Interface mutations in a minibinder against a Sphingomonadales fibrillin-domain protein

The surface covered by the binder consists of several β-strands, the loops around them and a few helical residues, and it mixes aromatic and aliphatic side chains with polar and charged ones. It belongs to a plastid lipid-associated protein/fibrillin conserved domain-containing protein from Sphingomonadales, of which the sequence here may represent a single domain. The binder is a helical miniprotein of 88 residues.

Target sequence: MRHASVIKQELAALGAETEVGFRAGPAATARIRELAAELEGMNPTPEPARAASLLRGRWRLLYSNFELQRRTTLAQLSTRLLPADPVEVVELYNEVDPRTGIYDNVINILFDDGTPGMVVMCGRYEAEDDQTIDIRYSDALLIGPGAPVRIPSTTARVSSLRTEVTYLDDGFRLVRGAYGSLYVLERLDPSPMLWSRDS

Starting binder sequence: MKTKKEELKELQNELLRKLFRAMGEEDSEDAKEFIEFADDLAFDGQEANLEELIEETESLLEEVDEMGGGDKETLFKIIRFLLNLIFF

Modelled complex:
């Protein structure tokens, strides 16, 4: 039997090796799937969707089997709420504040000229059951060198997809979504960055 | 006369319908919503690569036809690719 800490270290190492999954081959993908399943069998949190103090914080994405390309567009990062300007993905975060139900996806980007920016998919969540959360995205927010741009959501992808928190402790979270989606996250800070809620 | 964008959109819609049929979900409301959502997803910011995307989509159609419904993991990978899911 392995300790959870060893499995988490291996998942983090594979996340780094595969560049968050952008460069994952079949062997790494299969290994990550095996490790995630093993870790889920060790989940110390019986009702993870309701464990507010553990969910709260700033979470860095270590790995996903998303099929996102590193070179992409603002439109693809924002469910088409932003224009199709080309960008490069640098890092992905999830900001969670259970007190207000905030559940933001935050994506650090580079524009073609090397200027840094940030796309925030502003969402809210509610626990649907002990393991499952229901997430509704309302706005896309672009933060860059100029004034922030906020576009209200047209609700094309609102909330019908099932999202399960399958492992949760004070520093690590596994999430499974639709169509075999897997997300591996580490907690950077128990306090979230509330970009979408400034002023 | 069809543009390359229109051709790609038609191929992607055909691919999505075949994928949902292979999973036994071809008539679901989810399938209809995903097809509508995905119509514009694949070629935003990628106009210079339209012929390459058309060839890739045709190759995926052939792969789905050969698999049928038996290889669920590959079907899911293709769906995740087309829908570009970013939910955490």
């Amino acid at each position: 039997m392995r300790h959870a800490s060893v499995i988490k270290q291996e998942l983090a190492a594979l996340g780094a090796e595969t560049e968050v999954g952008f460069r994952a081959g079949p062997a790494a993908t299969a290994r990550i799937r095996e490790l995630a399943a093993e870790l889920e069998g060790m989940n110390p949190t019986p009702e993870p969707a309701r464990a507010a103090s553990l969910l709260r914080g700033r979470w860095r994405l270590l790995y996903s089997n998303f099929e996102l390309q590193r070179r992409t567009t603002l439109a693809q990062l924002s469910t088409r709420l932003l224009p199709a300007d080309p960008v490069e993905v640098v890092e992905l975060y999830n900001e969670v504040d259970p007190r207000t139900g905030i559940y933001d996806n935050v994506i650090n980007i580079l524009f073609d000229d090397g200027t840094p920016g940030m796309v925030v998919m502003c969402g809210r969540y509610e626990a649907e059951d002990d393991q499952t959360i229901d997430i509704r995205y309302s706005d896309a927010l672009l933060i860059g060198p100029g004034a922030p741009v906020r576009i209200p959501s047209t609700t094309a992808r609102v909330s019908s997809l099932r999202t399960e928190v399958t492992y949760l402790d004070d520093g690590f979270r596994l999430v499974r979504g639709a169509y075999g989606s897997l997300y591996v996250l580490e907690r950077l800070d128990p306090s979230p960055m509330l970009w979408s809620r400034d002023s | 006369m069809k543009t390359k964008k229109e051709e790609l959109k038609e191929l992607q819609n055909e691919l999505l319908r075949k994928l949902f049929r292979a999973m036994g979900e071809e008539d679901s409301e989810d399938a209809k919503e995903f097809i509508e959502f995905a119509d514009d997803l694949a070629f935003d910011g990628q106009e210079a690569n339209l012929e390459e995307l058309i060839e890739e989509t045709e190759s995926l159609l052939e792969e789905v036809d050969e698999m049928g419904g038996g290889d669920k993991e590959t079907l899911f990978k293709i769906i995740r690719f087309l829908l570009n899911l970013i939910f955490f």

All structures and binding outcomes described here are predictions, with no experimental measurement behind them. Each mutant is made from and compared with the baseline, the best design up to that point, which is initially the starting sequence. Mutations always refer to the binder.

I86V leaves predicted affinity about the same. In the binder's C-terminal loop, either side chain rests against target L68, and the backbone hydrogen bond to target N105 persists. The extra carbon of isoleucine appears to add little, and the baseline keeps I86.

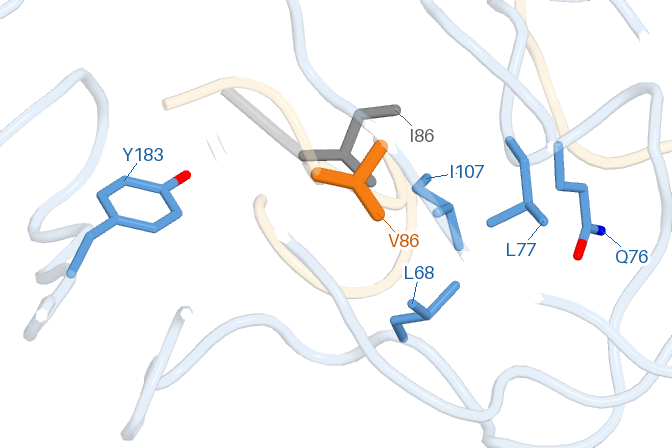
I86V is shown with the old side chain in gray, the new one in orange and target residues, including L68, Q76 and L77, in blue. The close-ups each come from a single predicted structure, whose polar contacts are dashed; the discussion ignores those that don't recur across predictions.

F34L with G45A is predicted to improve binding greatly. In helix 2, binder F34 contacts target L161 and Y179, whereas leucine keeps only Y179. In the following loop, binder G45 merely grazes target A84, whereas alanine lies against target R80. The pose also shifts: binder F37 takes up the contact with target L161, binder D40 meets target T155, and binder Q12 hydrogen-bonds to target R80, while the bond from binder I86 to target N105 is lost. A smaller residue at 34 and an added methyl at 45 may let the helix settle better, but their contributions cannot be separated. Both mutations enter the baseline.

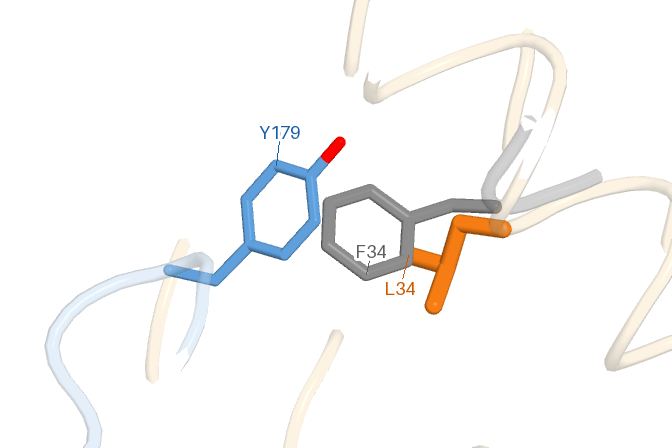
F34L is shown beside target Y179, with the old binder superimposed on the new pose.

For L41S with A45L, predicted affinity is far lower. Binder L41, in helix 2, sits against target T79 and R80, and the short, polar serine holds no lasting contact in its place. Leucine at 45 still touches target R80, but that residue loses its hydrogen bonds to binder Q12 and the binder Q46 backbone, and binder F37 leaves target L161. Lost nonpolar contact at 41, crowding at 45, or both could be responsible. Neither mutation is kept.

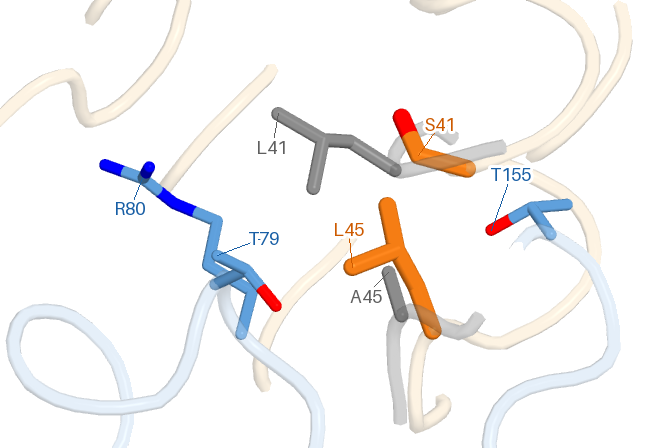
L41S and A45L are shown with target T79, R80 and T155.

F76S is computed to be roughly neutral. The phenylalanine in binder helix 4 covers target Y179 and G180, while serine only brushes Y179. Elsewhere, binder E25 gains a hydrogen bond to target Y179 and binder F43 reaches target T155, although binder F88 parts from target N105. These gains may offset the missing ring. The baseline is unchanged.

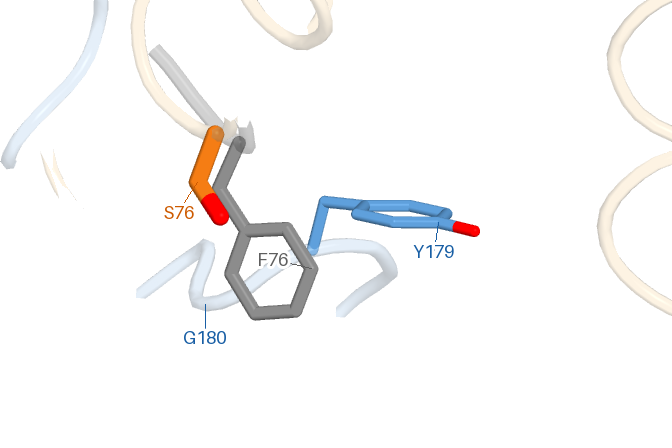
F76S is shown next to target Y179 and G180.

K77P is neither superior nor inferior by the score. Lysine and proline both touch target E67 from binder helix 4, and the lysine has no salt bridge there to lose. Proline ordinarily strains a helix, and the contacts do not explain why it is tolerated. The baseline retains K77.

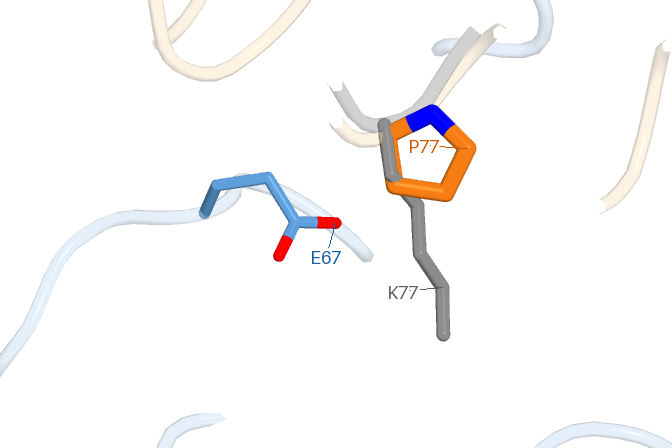
K77P is shown with target E67.

L41Y with D44T is predicted to impair binding. In the baseline, binder D44 in helix 2 touches target L81 and hydrogen-bonds to the target loop at S153 and T154. In the mutant the pose moves, and the threonine instead bonds to target T73 and Q76, while the tyrosine trades the leucine's partners, target T79 and R80, for Q76. Binder F20 and F37 lose target Y179 and L161, respectively. The new contacts apparently fail to repay those given up, and the pair is dropped.

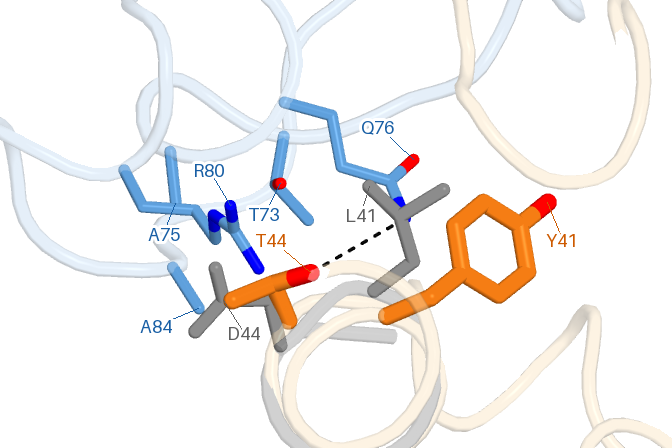
L41Y and D44T are shown among target T73, A75, Q76 and R80, with the old binder superimposed on the new pose.

The combination of D40W and F87V is computed to be unfavorable. Tryptophan in helix 2 leans on target R157 where aspartate meets T155. In the C-terminal loop, binder F87 reaches target T79, N105, M121 and Y137, whereas valine touches Y137 and L161 and preserves the backbone bond to target Y183. Binder D44 also loses target S153, and binder F37 loses target L161. Poorer filling at 87 and disturbance around 40 are both plausible causes. The baseline stands.

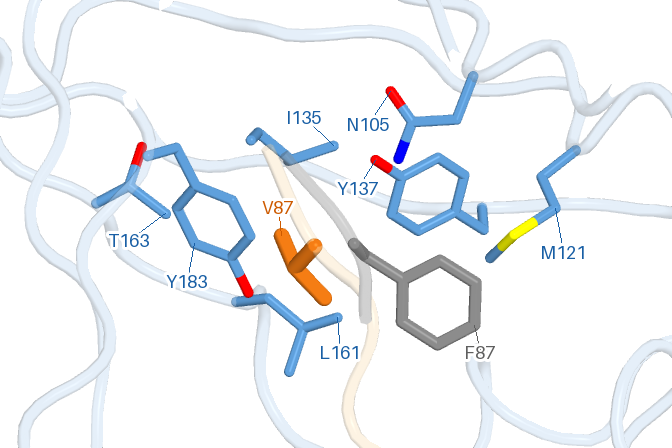
F87V is shown with target residues including N105, M121, Y137, L161 and Y183.

Q46T is inferior by the score. From the loop after helix 2, binder Q46 pairs its backbone with that of target R80, hydrogen-bonds to the target L81 backbone and lies along target L81 and L82. Threonine makes only glancing contact there, and a new contact between binder F43 and target T155 does not compensate. Since this mutation is made alone, it suggests that glutamine's reach and amide suit this target loop better than a short, β-branched side chain does. Binder Q46 stays.

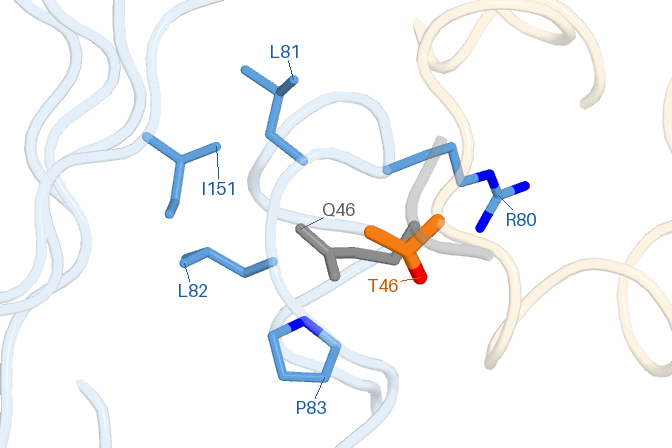
Q46T is shown near target R80, L81, L82 and P83.

Predicted affinity is lower for A31R with D44A. Binder position 31, in helix 2, has no stable contact with the target as either residue. Alanine at 44 cannot make the aspartate's hydrogen bonds to target S153 and T154, and only skims that loop. Other contacts rearrange, including a new salt bridge between binder D40 and target R157. Loss of the carboxylate at 44 is the likelier cause, although an indirect effect of A31R is not excluded. Both mutations are discarded.

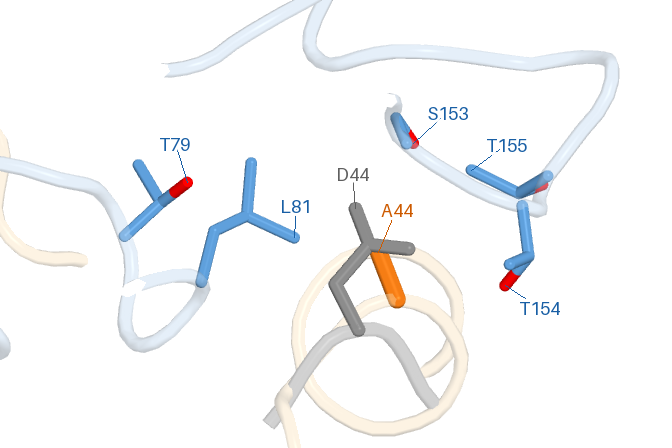
D44A is shown with target L81, S153, T154 and T155.

D44Y with F87A is predicted to impair binding. Tyrosine rests on target T154 without the aspartate's hydrogen bonds. Alanine at 87 gives up the ring's broad contact and the backbone bond to target Y183, scarcely reaching target N105 and Y183. Binder I86 regains its backbone bond to target N105, but the losses at either mutated site could outweigh this. The baseline is retained.

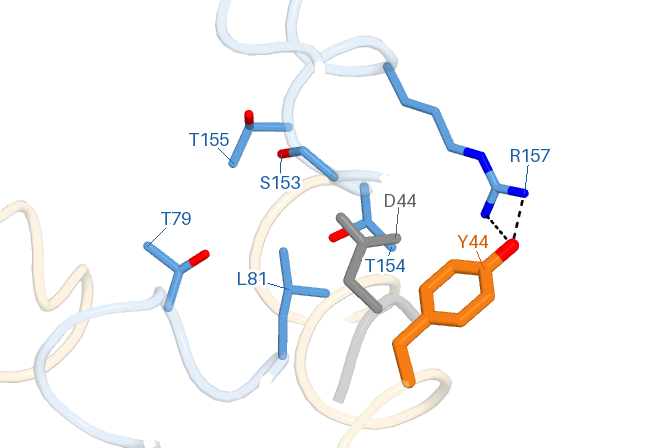
D44Y is shown with target S153, T154, T155 and R157.

L53A is superior by the score. Both leucine and alanine in binder helix 3 touch target R80, but the partners around that arginine change. Binder E56 now forms a salt bridge with it, and binder N49 lies against it and bonds to its backbone, while binder Q12 and L41 let go of it. Binder Q46 also loses target L82. The smaller side chain probably makes room for helix 3 to engage the arginine with polar groups. L53A joins the baseline.

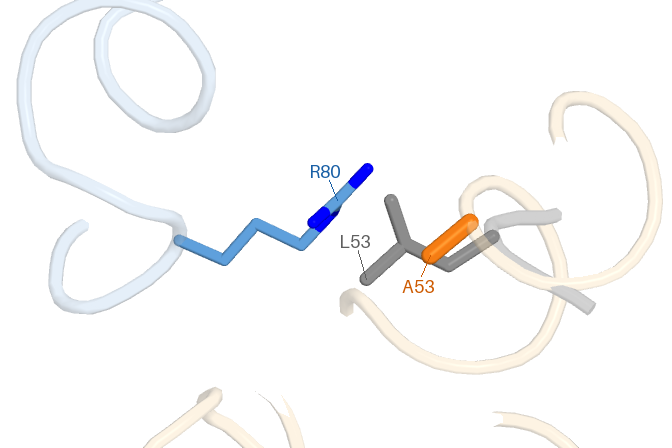
L53A is shown beside target R80.

D30F is computed to be strongly unfavorable. The aspartate in binder helix 2 hardly reaches target Y179, whereas phenylalanine presses on target A178 and Y179. The binder's C-terminal loop, however, rearranges: binder L85 loses its backbone bond to target Y183, binder I86 replaces binder F87 at target Y137, and binder F88 leaves target L185. The added ring may win local contact at the cost of seating this loop, and the lost charge may also matter. The mutation is not carried forward.

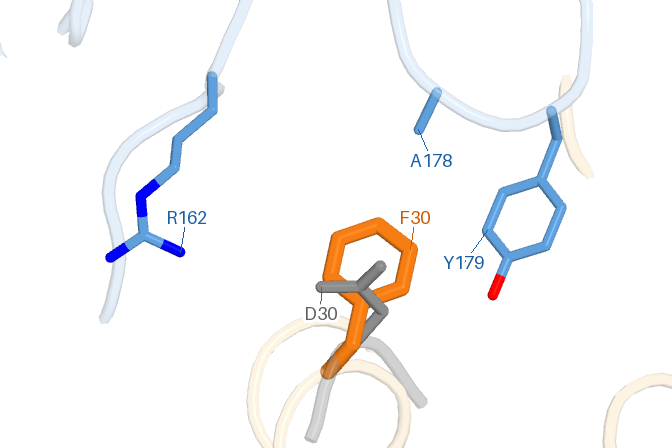
D30F is shown with target R162, A178 and Y179.

With F81R, predicted affinity is higher. Either side chain in binder helix 4 lies against target E67, and the only other change is that binder F88 loses target L185. A positive side chain plausibly suits a neighboring glutamate better than a phenyl ring does, but no salt bridge appears, so the contacts alone do not account for the gain. This mutant becomes the baseline.

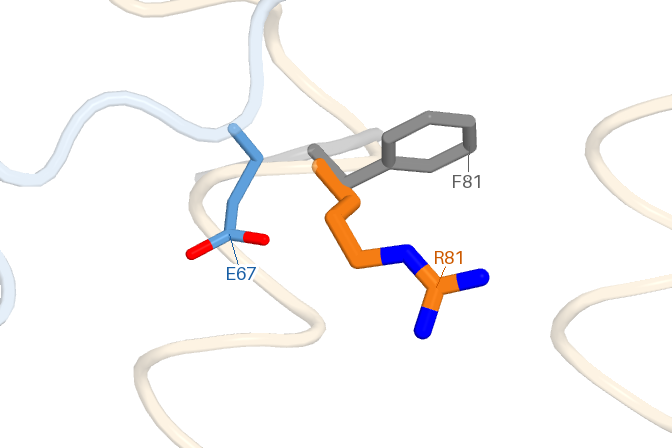
F81R is shown next to target E67.

L85M has little effect on predicted binding. Methionine in the binder's C-terminal loop preserves the backbone bond to target Y183 and adds contact with target L161 and A178. The extra nonpolar contact brings no evident benefit, and leucine is kept.

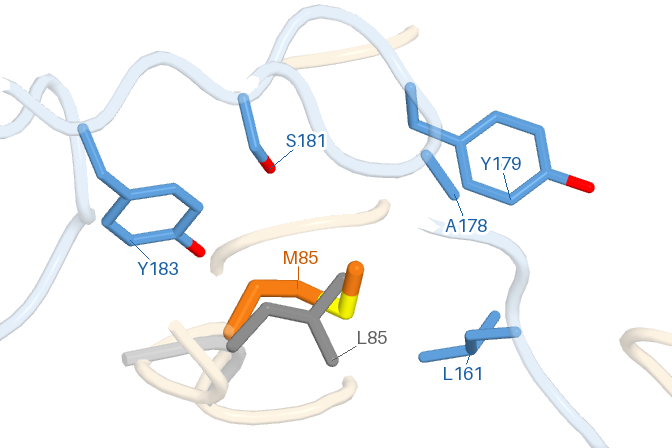
L85M is shown among target L161, A178, Y179 and Y183.

The mutant carrying L34W and K77Y is inferior by the score. Binder position 34 still meets target Y179, and position 77 still meets target E67, so the contacts offer no explanation. Excess bulk at 34 would agree with the earlier gain from the pair containing F34L, but the tyrosine could also be responsible. Neither mutation is adopted.

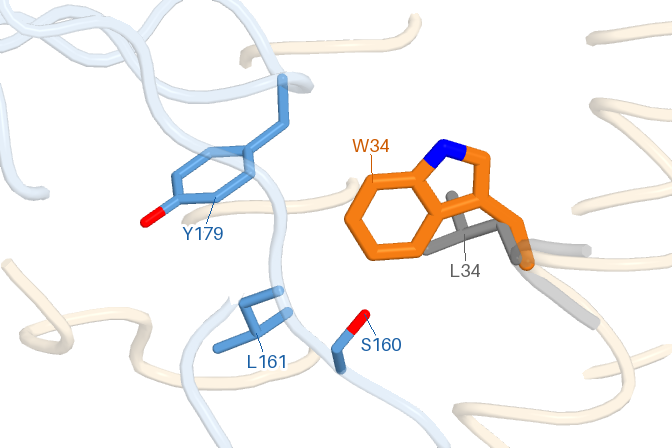
L34W is shown with target S160, L161 and Y179.

F43D with E56W leaves predicted affinity essentially unchanged. Aspartate in helix 2 gives up the phenylalanine's contact with target T155. Tryptophan in helix 3 forfeits the glutamate's hydrogen bond to target Q76 and salt bridge to target R80. Binder E52, one helical turn away, takes over both polar interactions, which probably cushions the change. The baseline stays as it is.

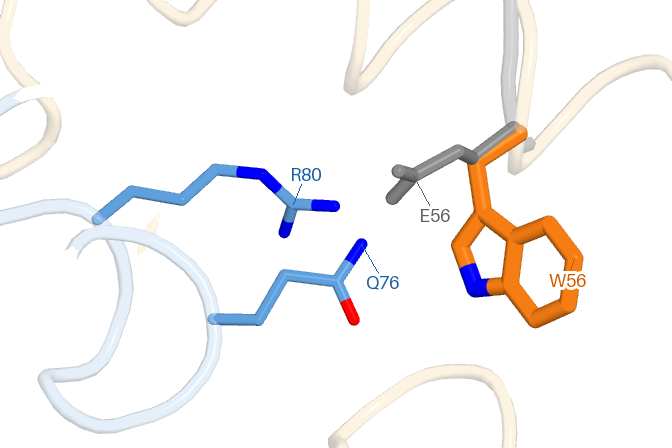
E56W is shown with target Q76 and R80.

F20Y with N84Q is computed to be about neutral. Binder F20 in helix 1 touches target Y179, while tyrosine finds no consistent partner. Binder N84, in the C-terminal loop, hydrogen-bonds to target Q76, while the longer glutamine only brushes that region. Neither interaction seems essential in this setting, and the mutations are not retained.

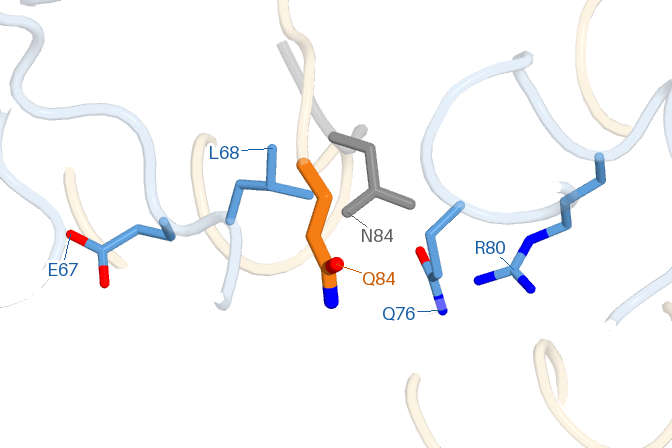
N84Q is shown near target E67, L68, Q76 and R80.

The best design of the series carries F34L, G45A, L53A and F81R. Its predicted affinity is far higher than that of the starting design, and its interface is modelled with confidence.

Final binder sequence: MKTKKEELKELQNELLRKLFRAMGEEDSEDAKELIEFADDLAFDAQEANLEEAIEETESLLEEVDEMGGGDKETLFKIIRRLLNLIFF

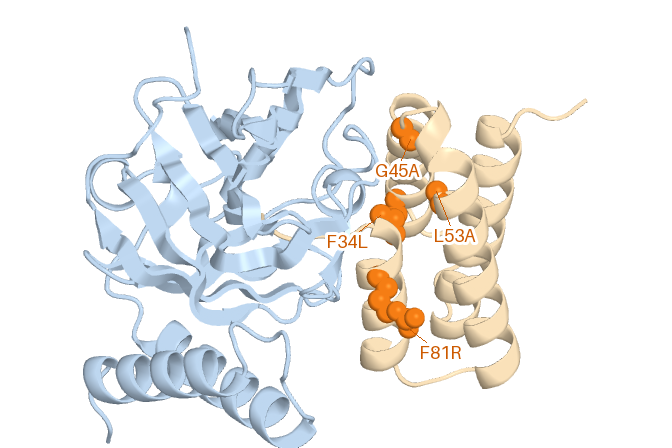
The final complex is shown with the target in pale blue, the binder in pale orange and the side chains that differ from the start as orange spheres.

The predictions favor a binder that surrounds target R80 and its loop with small and polar residues: alanine at binder positions 45 and 53, glutamine at 46 and asparagine at 49 to bond with the target backbone, and a glutamate at 56, or apparently 52, for the salt bridge. Of these, only positions 46 and 53 are tested alone. Aspartate is preferred at binder 44, facing target S153 to T155, and leucine at binder 41, facing target T79, although every replacement comes with a second mutation. Near target E67, arginine is favored over phenylalanine at binder 81, beside the salt bridge made by the binder's own R80.

Nonpolar binder residues L34, F37 and I79 cover target Y179 and L161 in the model, while the backbones of binder L85 and F88 bond to target Y183 and Y103. Phenylalanine at binder 87 seems worth keeping, since both pairs that shrink it fare worse, although it is not among the final model's contacts. Binder positions 20, 43, 76 and 84 to 86 tolerate the substitutions tried. The predictions disfavor phenylalanine at binder 30 and threonine at 46 and, less certainly, bulky residues at 34, 40 and 45 and any loss of the leucine at 41 or the carboxylate at 44.